The target is a tautomerase enzyme from Actinomycetes, possibly just one domain of it: MPVFTIDVPHGVSPDAKRTMMKAITDALHEAWPIPDTRGWLREYSADNVSQDGRIDAEPVRPVCSLEAPELSSLEAKRTVVQKIESAITAAYAGLANTAEVLVLINHYPLADVGWHAALQSDNPEIVEAIAALNAPPTPHAPYEISS

The starting binder is a nanobody of 126 residues: EVQLVESGGGLVQPGGSLRLSCAASGRTESISNMAWYRQAPGKGRELVAGIIFYGYKKYADSVKGRFTISRDNAKNTLYLQMNSLRPEDTAVYYCVASSNLSLTLDELVDDPDAYWGQGTLVTVSS

The site brings together the target's Met1, a stretch from His29 to Asp36 that includes a hydrophobic Pro33-Ile34-Pro35 loop, and a loop carrying Trp115 and Asn123. That loop leads into a helix, where acidic Glu125 and Glu128 sit beside nonpolar Ile126, Ala129 and Ala132. Numbering runs sequentially along each chain and follows no antibody scheme.

All structures and binding effects here are model predictions, and experiments might show something different. Each variant is made from the best design so far, called the parent. The first parent is the starting nanobody, which has no reliable pose on the target.

We begin with Y54V+K57A+T104N, which changes two residues in the binder's CDR2 loop and one in CDR3. None has contacts we can trust yet. In a word, the prediction is worse. The variant also lacks a dependable pose, so contacts cannot explain the drop.

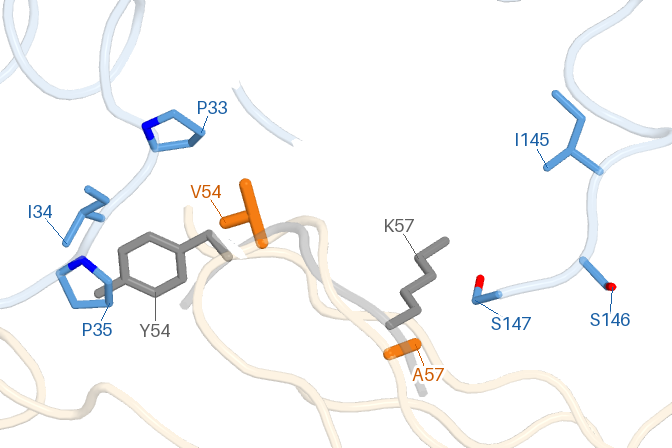
Y54V and K57A near target Pro33 to Pro35 and Ile145 to Ser147, with old side chains in gray, new ones in orange and target residues in blue. Throughout, dashed lines are the polar contacts of just the one model drawn; only those that persist from model to model count as bonds in the text.

I52K+Y54V+L105W adds a charge and removes a ring in CDR2, and puts a bulky ring in CDR3, again at positions with no known partners. This variant is predicted to be a worse binder than the parent. Its placement stays uncertain, and no single mutation can be blamed.

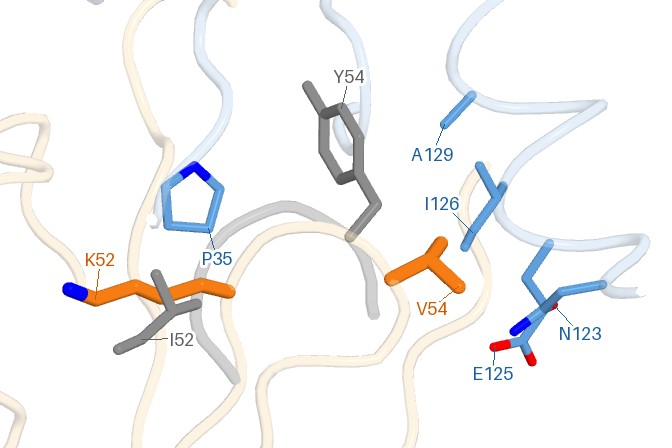
Y54V and I52K near target Pro35, Glu125 and Ile126, with the old binder laid onto the new pose.

Y54F removes only the hydroxyl from the binder's Tyr54, whose contacts are unknown. The modelled variant engages the target about as strongly as the parent does. Phe54 does find a place against target Pro33, Ala129 and Leu133, a sensible setting for a nonpolar ring, but the starting design remains the parent.

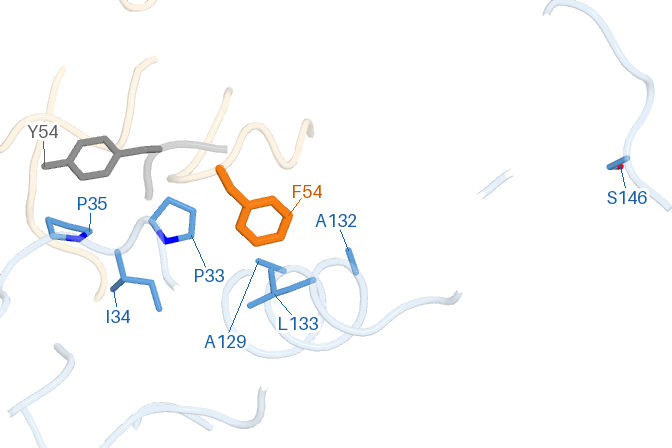
Y54F near target Pro33, Pro35, Ala129 and Leu133.

Y54F+G55R+L101M combines that change with an arginine next door and a flexible methionine in CDR3, still with no parent contacts to go on. Interaction with the target is predicted to be favored, and this becomes the parent. Phe54 lies against target His29, Pro33, Ile34 and Pro35, while Arg55 touches target Pro33 and Tyr143 and hydrogen bonds to the latter. Met101 reaches target Met1, Pro35 and Trp115 and makes a backbone hydrogen bond to Asn123. Since Y54F alone is neutral, the gain probably needs at least one of its companions, perhaps to seat both loops together.

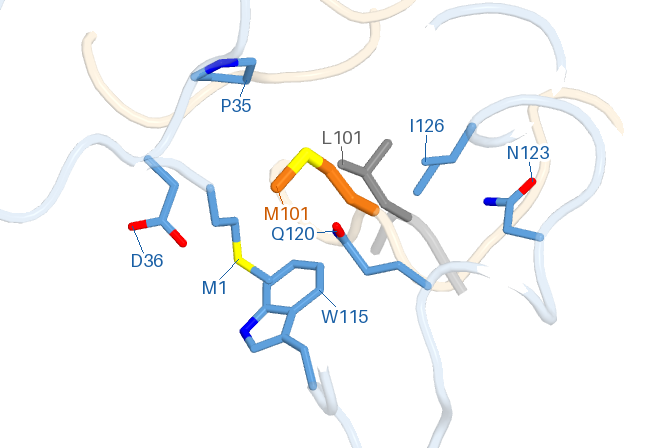
L101M among target Met1, Pro35, Trp115 and Asn123.

F54L+Y56N+T104N replaces the binder's ring on the Pro33 loop. It also removes Tyr56, which touches target Pro33, Ala129, Ala132, Tyr143 and Ile145, and Thr104, which rests on target Pro124 and Glu125. The predicted grip is greatly loosened, and no reliable pose remains. Losing two aromatic rings plausibly strips away too much contact surface, though the mutations are not separated.

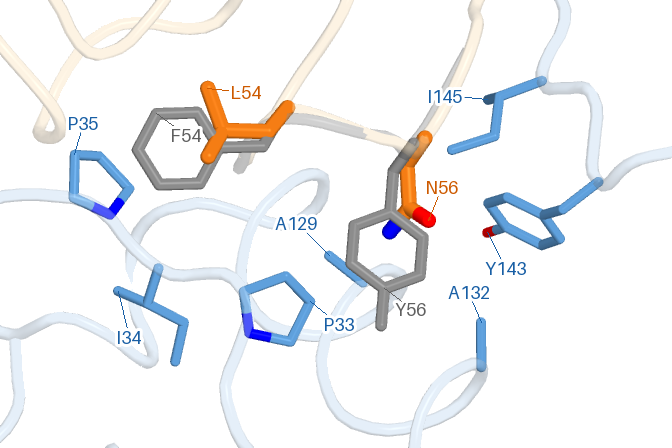
Y56N and F54L near target Pro33, Pro35, Ala129 and Tyr143.

N33L+K57T+S99R+L103I spans all three CDRs. The binder's Asn33 has no steady partner, and its Ser99 only grazes target Trp115. Its Lys57 and Leu103 make backbone hydrogen bonds to target Ile145 and Asn123, respectively. The short verdict on predicted binding is far better, and all four mutations carry forward.

The new side chains explain little. Leu33 and Thr57 have no steady contacts, and Arg99 and Ile103 do what their predecessors did. Elsewhere, binder Ser30 meets target Asp36, Phe54 gains a backbone-to-backbone hydrogen bond with target Pro33, and Tyr56 trades target Pro33 for Glu128. Binder Ser32 and Arg55 lose their packing on target Pro35 and Tyr143. The benefit may come from a reseating of the loops.

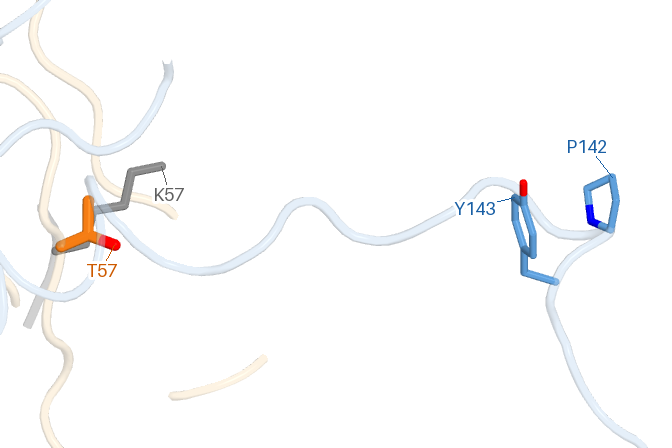
K57T near target Pro142 and Tyr143.

I52V+K58A+I103P shortens the binder's Ile52, which leans on target Glu125, and Lys58, which forms salt bridges with target Glu125 and Glu128. It also puts proline where the backbone bonds to target Asn123. The result is predicted to be a far worse binder than the parent, with no trustworthy pose. Alanine cannot pair with an acid and proline has no backbone NH to donate, so either could contribute.

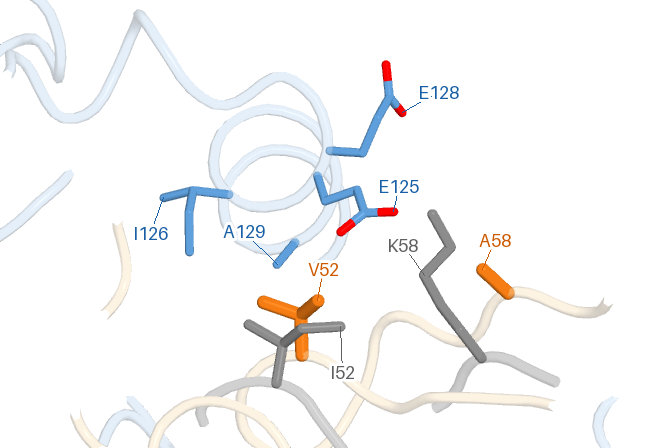
I52V and K58A near target Glu125, Ile126, Glu128 and Ala129.

F54Y restores the hydroxyl to the binder ring that sits against target His29 and the Pro33 loop. In the model, this variant engages the target less strongly than the parent. Tyr54 still touches the loop but loses His29 and the backbone bond to Pro33, and binder Asn100 comes off target Trp115. The hydroxyl probably keeps the ring from settling as phenylalanine does.

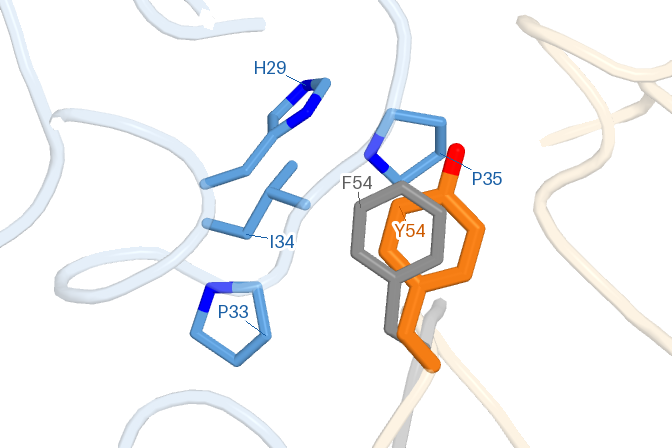
F54Y beside target His29, Pro33, Ile34 and Pro35.

S32Q+T104I+L105W enlarges three binder residues. Ser32 brushes target Pro35, Thr104 rests on target Pro124 and Glu125, and Leu105 meets that same glutamate through packing and a backbone hydrogen bond. Interaction is expected to be strongly disfavored. The binder can no longer be placed with confidence, possibly because the start of the target helix has little room for extra bulk.

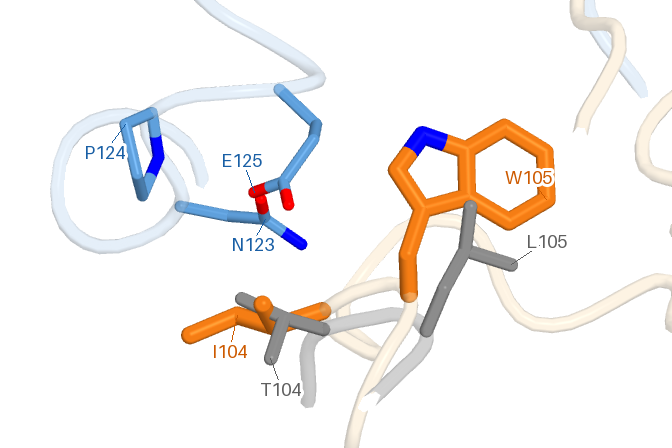
T104I and L105W near target Asn123, Pro124 and Glu125.

N100K swaps the binder's Asn100, which lies against target Trp115, for a longer, charged residue. The computed grip is much looser. Lys100 only skims target His116, and binder Ser30 loses target Asp36, although Met101 picks up target Ile126. A compact, neutral amide seems to fit beside the tryptophan better than lysine does.

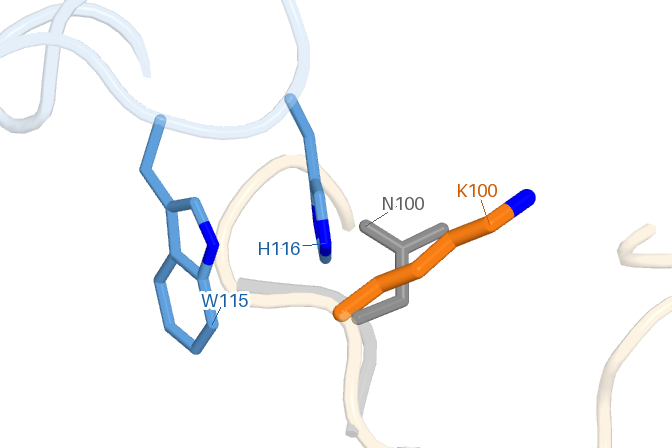
N100K beside target Trp115 and His116.

I52L+F54Y+R99S+I103L alters the binder's Ile52, on target Glu125, and Phe54, on the Pro33 loop. It also reverts the residues that graze target Trp115 and bond to Asn123. Put briefly, the prediction is far worse. Leu52 adds target Ile126, and the reverted positions keep their contacts. Tyr54 loses target His29, Ile34 and its backbone bond, while contacts shift elsewhere in both directions. F54Y alone costs less, which suggests that the other mutations add to the damage.

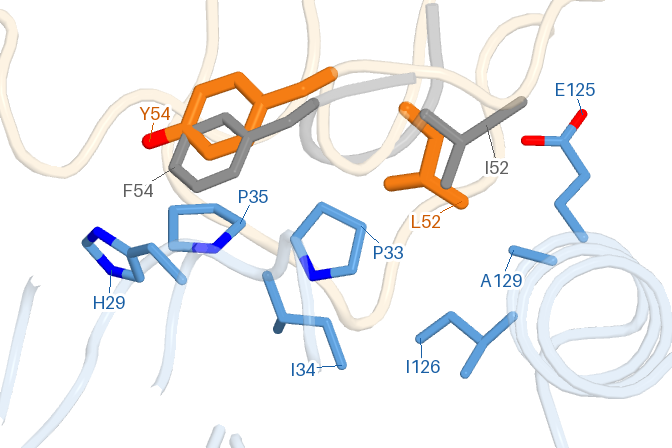
F54Y and I52L near target His29, Pro33, Pro35, Glu125 and Ile126.

K58R keeps the positive charge of the binder lysine that pairs with target Glu125 and Glu128. The variant is modelled as a far worse binder than the parent. Arg58 makes the same salt bridges and the same packing, so the contacts do not explain the loss. Matching the charge is apparently not enough here.

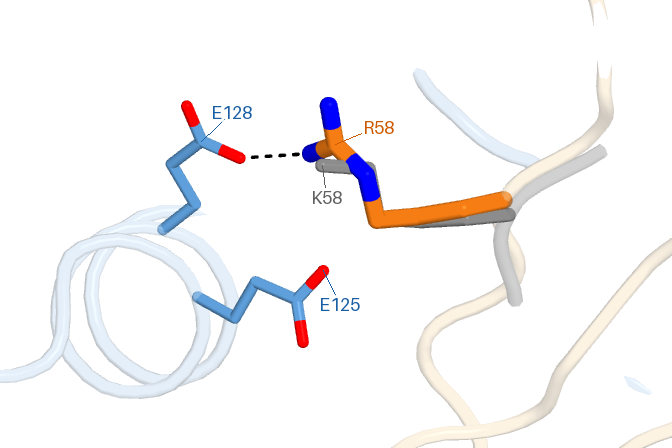
K58R beside target Glu125 and Glu128.

S32A+F54D+R99S+S102G puts an acid in place of the binder's ring on the Pro33 loop. The other residues touch the target only lightly: Ser32 at Pro35, Arg99 at Trp115, and Ser102 at Trp115, Ala118 and Asn123. This variant is predicted to engage less strongly than the parent. Asp54 hardly reaches target Pro33, as might be expected of a small, charged group facing a nonpolar patch. New packing by binder Ala32, Ile52, Phe53 and Arg55 may cushion the loss.

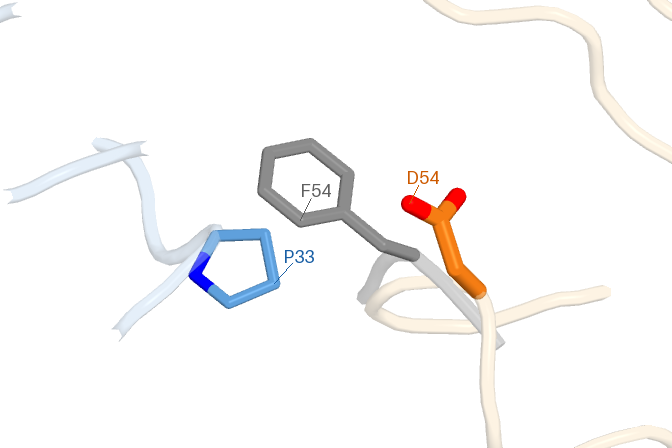
F54D near target Pro33, with the old binder laid onto the new pose.

R55D+Y56W+L105D changes the binder's Arg55, on target Pro33, its Tyr56, on target Glu128, Ala129 and Ala132, and its Leu105, on target Glu125. The modelled interaction is heavily disfavored, and no dependable pose emerges. An aspartate beside Glu125 could be repelled, and tryptophan may crowd the helix, but neither effect is isolated.

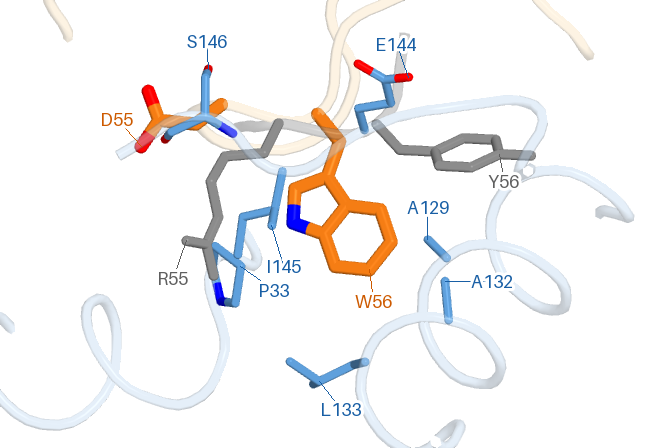
Y56W and R55D near target Pro33, Ala129, Ala132 and Leu133.

R55Q replaces the binder arginine resting on target Pro33 with a shorter, neutral side chain. The predicted grip tightens, and this variant becomes the parent. Gln55 keeps the same contact, so the reason is not obvious. The arginine had no salt bridge to the target, and glutamine may cover the proline without the cost of an unpaired charge.

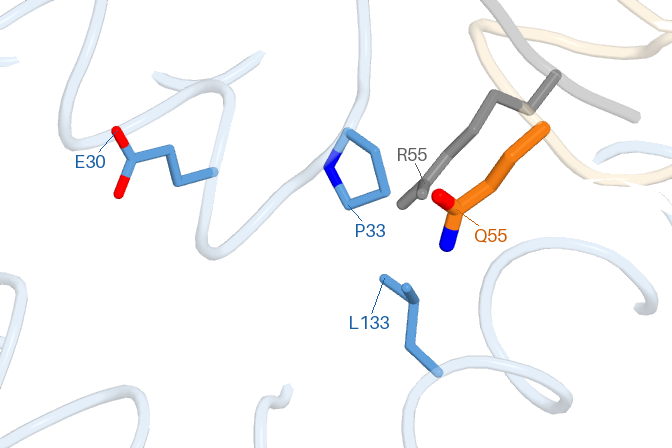
R55Q near target Glu30, Pro33 and Leu133.

L105Y puts a ring where the binder's Leu105 packs against target Glu125 and bonds to it through the backbone. The computed outcome, in two words, is far worse. The pose becomes unreliable, as it does in the combinations carrying tryptophan or aspartate here. This time the mutation stands alone, suggesting that leucine's size and shape matter.

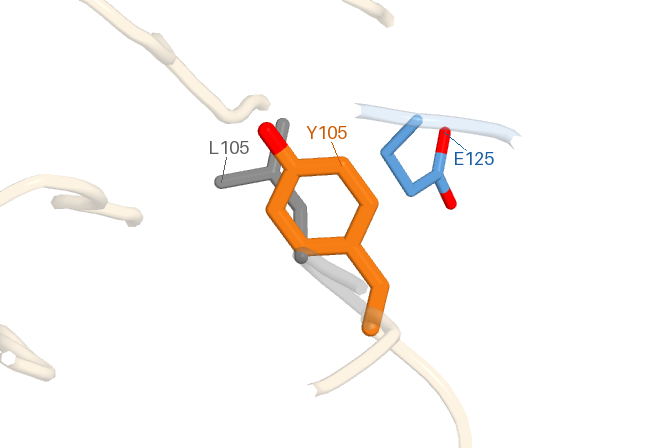
L105Y beside target Glu125.

F53V+Y56T+T57S shrinks three CDR2 residues. Phe53 spans target Met1, Ile34, Pro35, Ile126 and Ala129, Tyr56 lies along the target helix and hydrogen bonds to its Glu128, and Thr57 just brushes target Ile145. The variant is expected to be a far worse binder than the parent, and it has no convincing pose. Small side chains probably cannot fill the space the two rings leave.

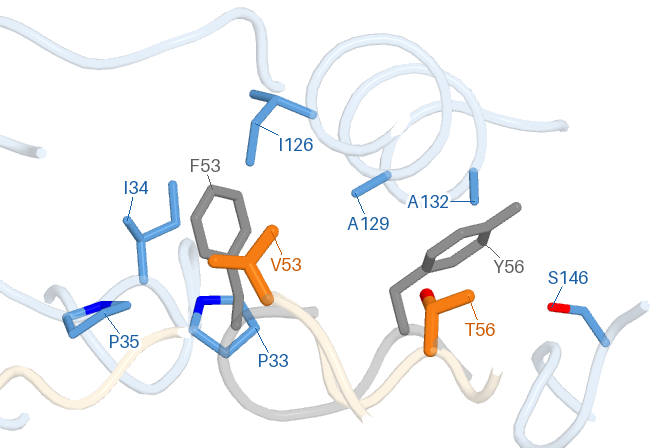
F53V and Y56T near target Ile34, Pro35, Ile126, Ala129 and Ala132.

S30I exchanges the binder's small, polar Ser30, which touches target Asp36, for a branched hydrophobic residue. The variant is computed to engage the target less strongly than the parent. Ile30 finds no steady partner, and binder Ser102 slips off target Trp115, while Met101 gains target Ile126. Serine is probably the easier neighbor for a charged aspartate.

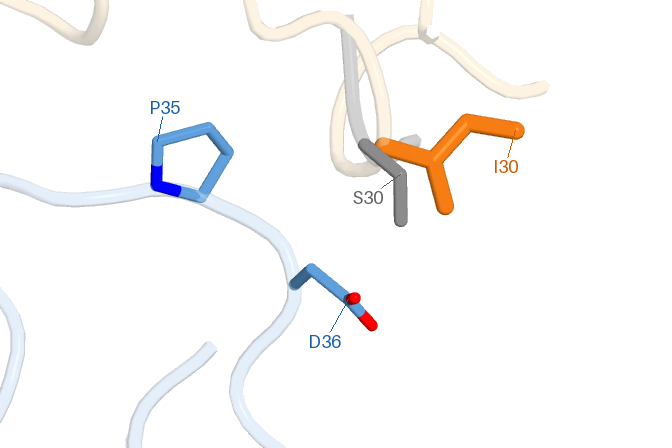
S30I near target Pro35 and Asp36.

The best design overall is the parent produced by R55Q. It differs from the start by N33L+Y54F+G55Q+K57T+S99R+L101M+L103I, has a confidently modelled interface, and is predicted to bind far better.

Its sequence is: EVQLVESGGGLVQPGGSLRLSCAASGRTESISLMAWYRQAPGKGRELVAGIIFFQYTKYADSVKGRFTISRDNAKNTLYLQMNSLRPEDTAVYYCVASRNMSITLDELVDDPDAYWGQGTLVTVSS

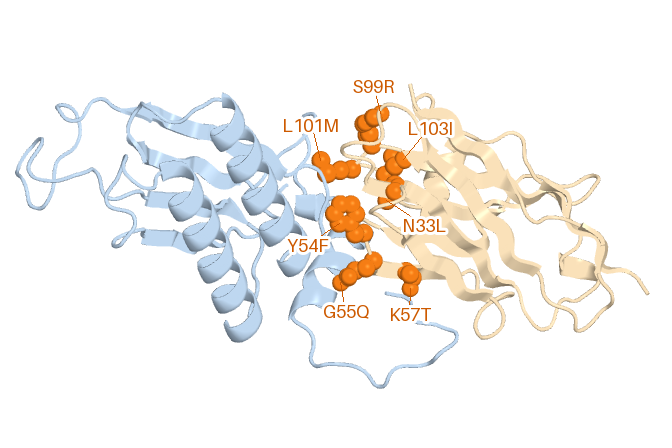
The whole final complex, with the target in pale blue, the binder in pale orange and the side chains that differ from the start as orange spheres.

Against this target, the predictions favor an aromatic CDR2. Binder Phe53 bridges the target's Pro33 loop and the helix around Ile126, Phe54 covers that loop and bonds to its backbone, and Tyr56 lies along the helix at target Glu128. Position 54 does better with phenylalanine than tyrosine once the pose is established, and position 55 does better with glutamine than arginine. At position 58, lysine is preferred to arginine for pairing with target Glu125 and Glu128.

In CDR3, the favored arrangement sets Asn100, Met101 and Ser102 against target Trp115, uses backbone bonds from Met101 and Ile103 to target Asn123, and rests Thr104 and Leu105 on target Glu125. In CDR1, a small, polar Ser30 suits target Asp36. Binder Leu33, Thr57, Arg99 and Ile103 are best kept as a set, since their individual contributions are unknown.

The predictions argue against lysine at binder position 100, tyrosine at 105 and isoleucine at 30. On the evidence of combined mutations only, they also discourage shrinking the CDR2 rings, placing acids at 54, 55 or 105, and putting proline at 103.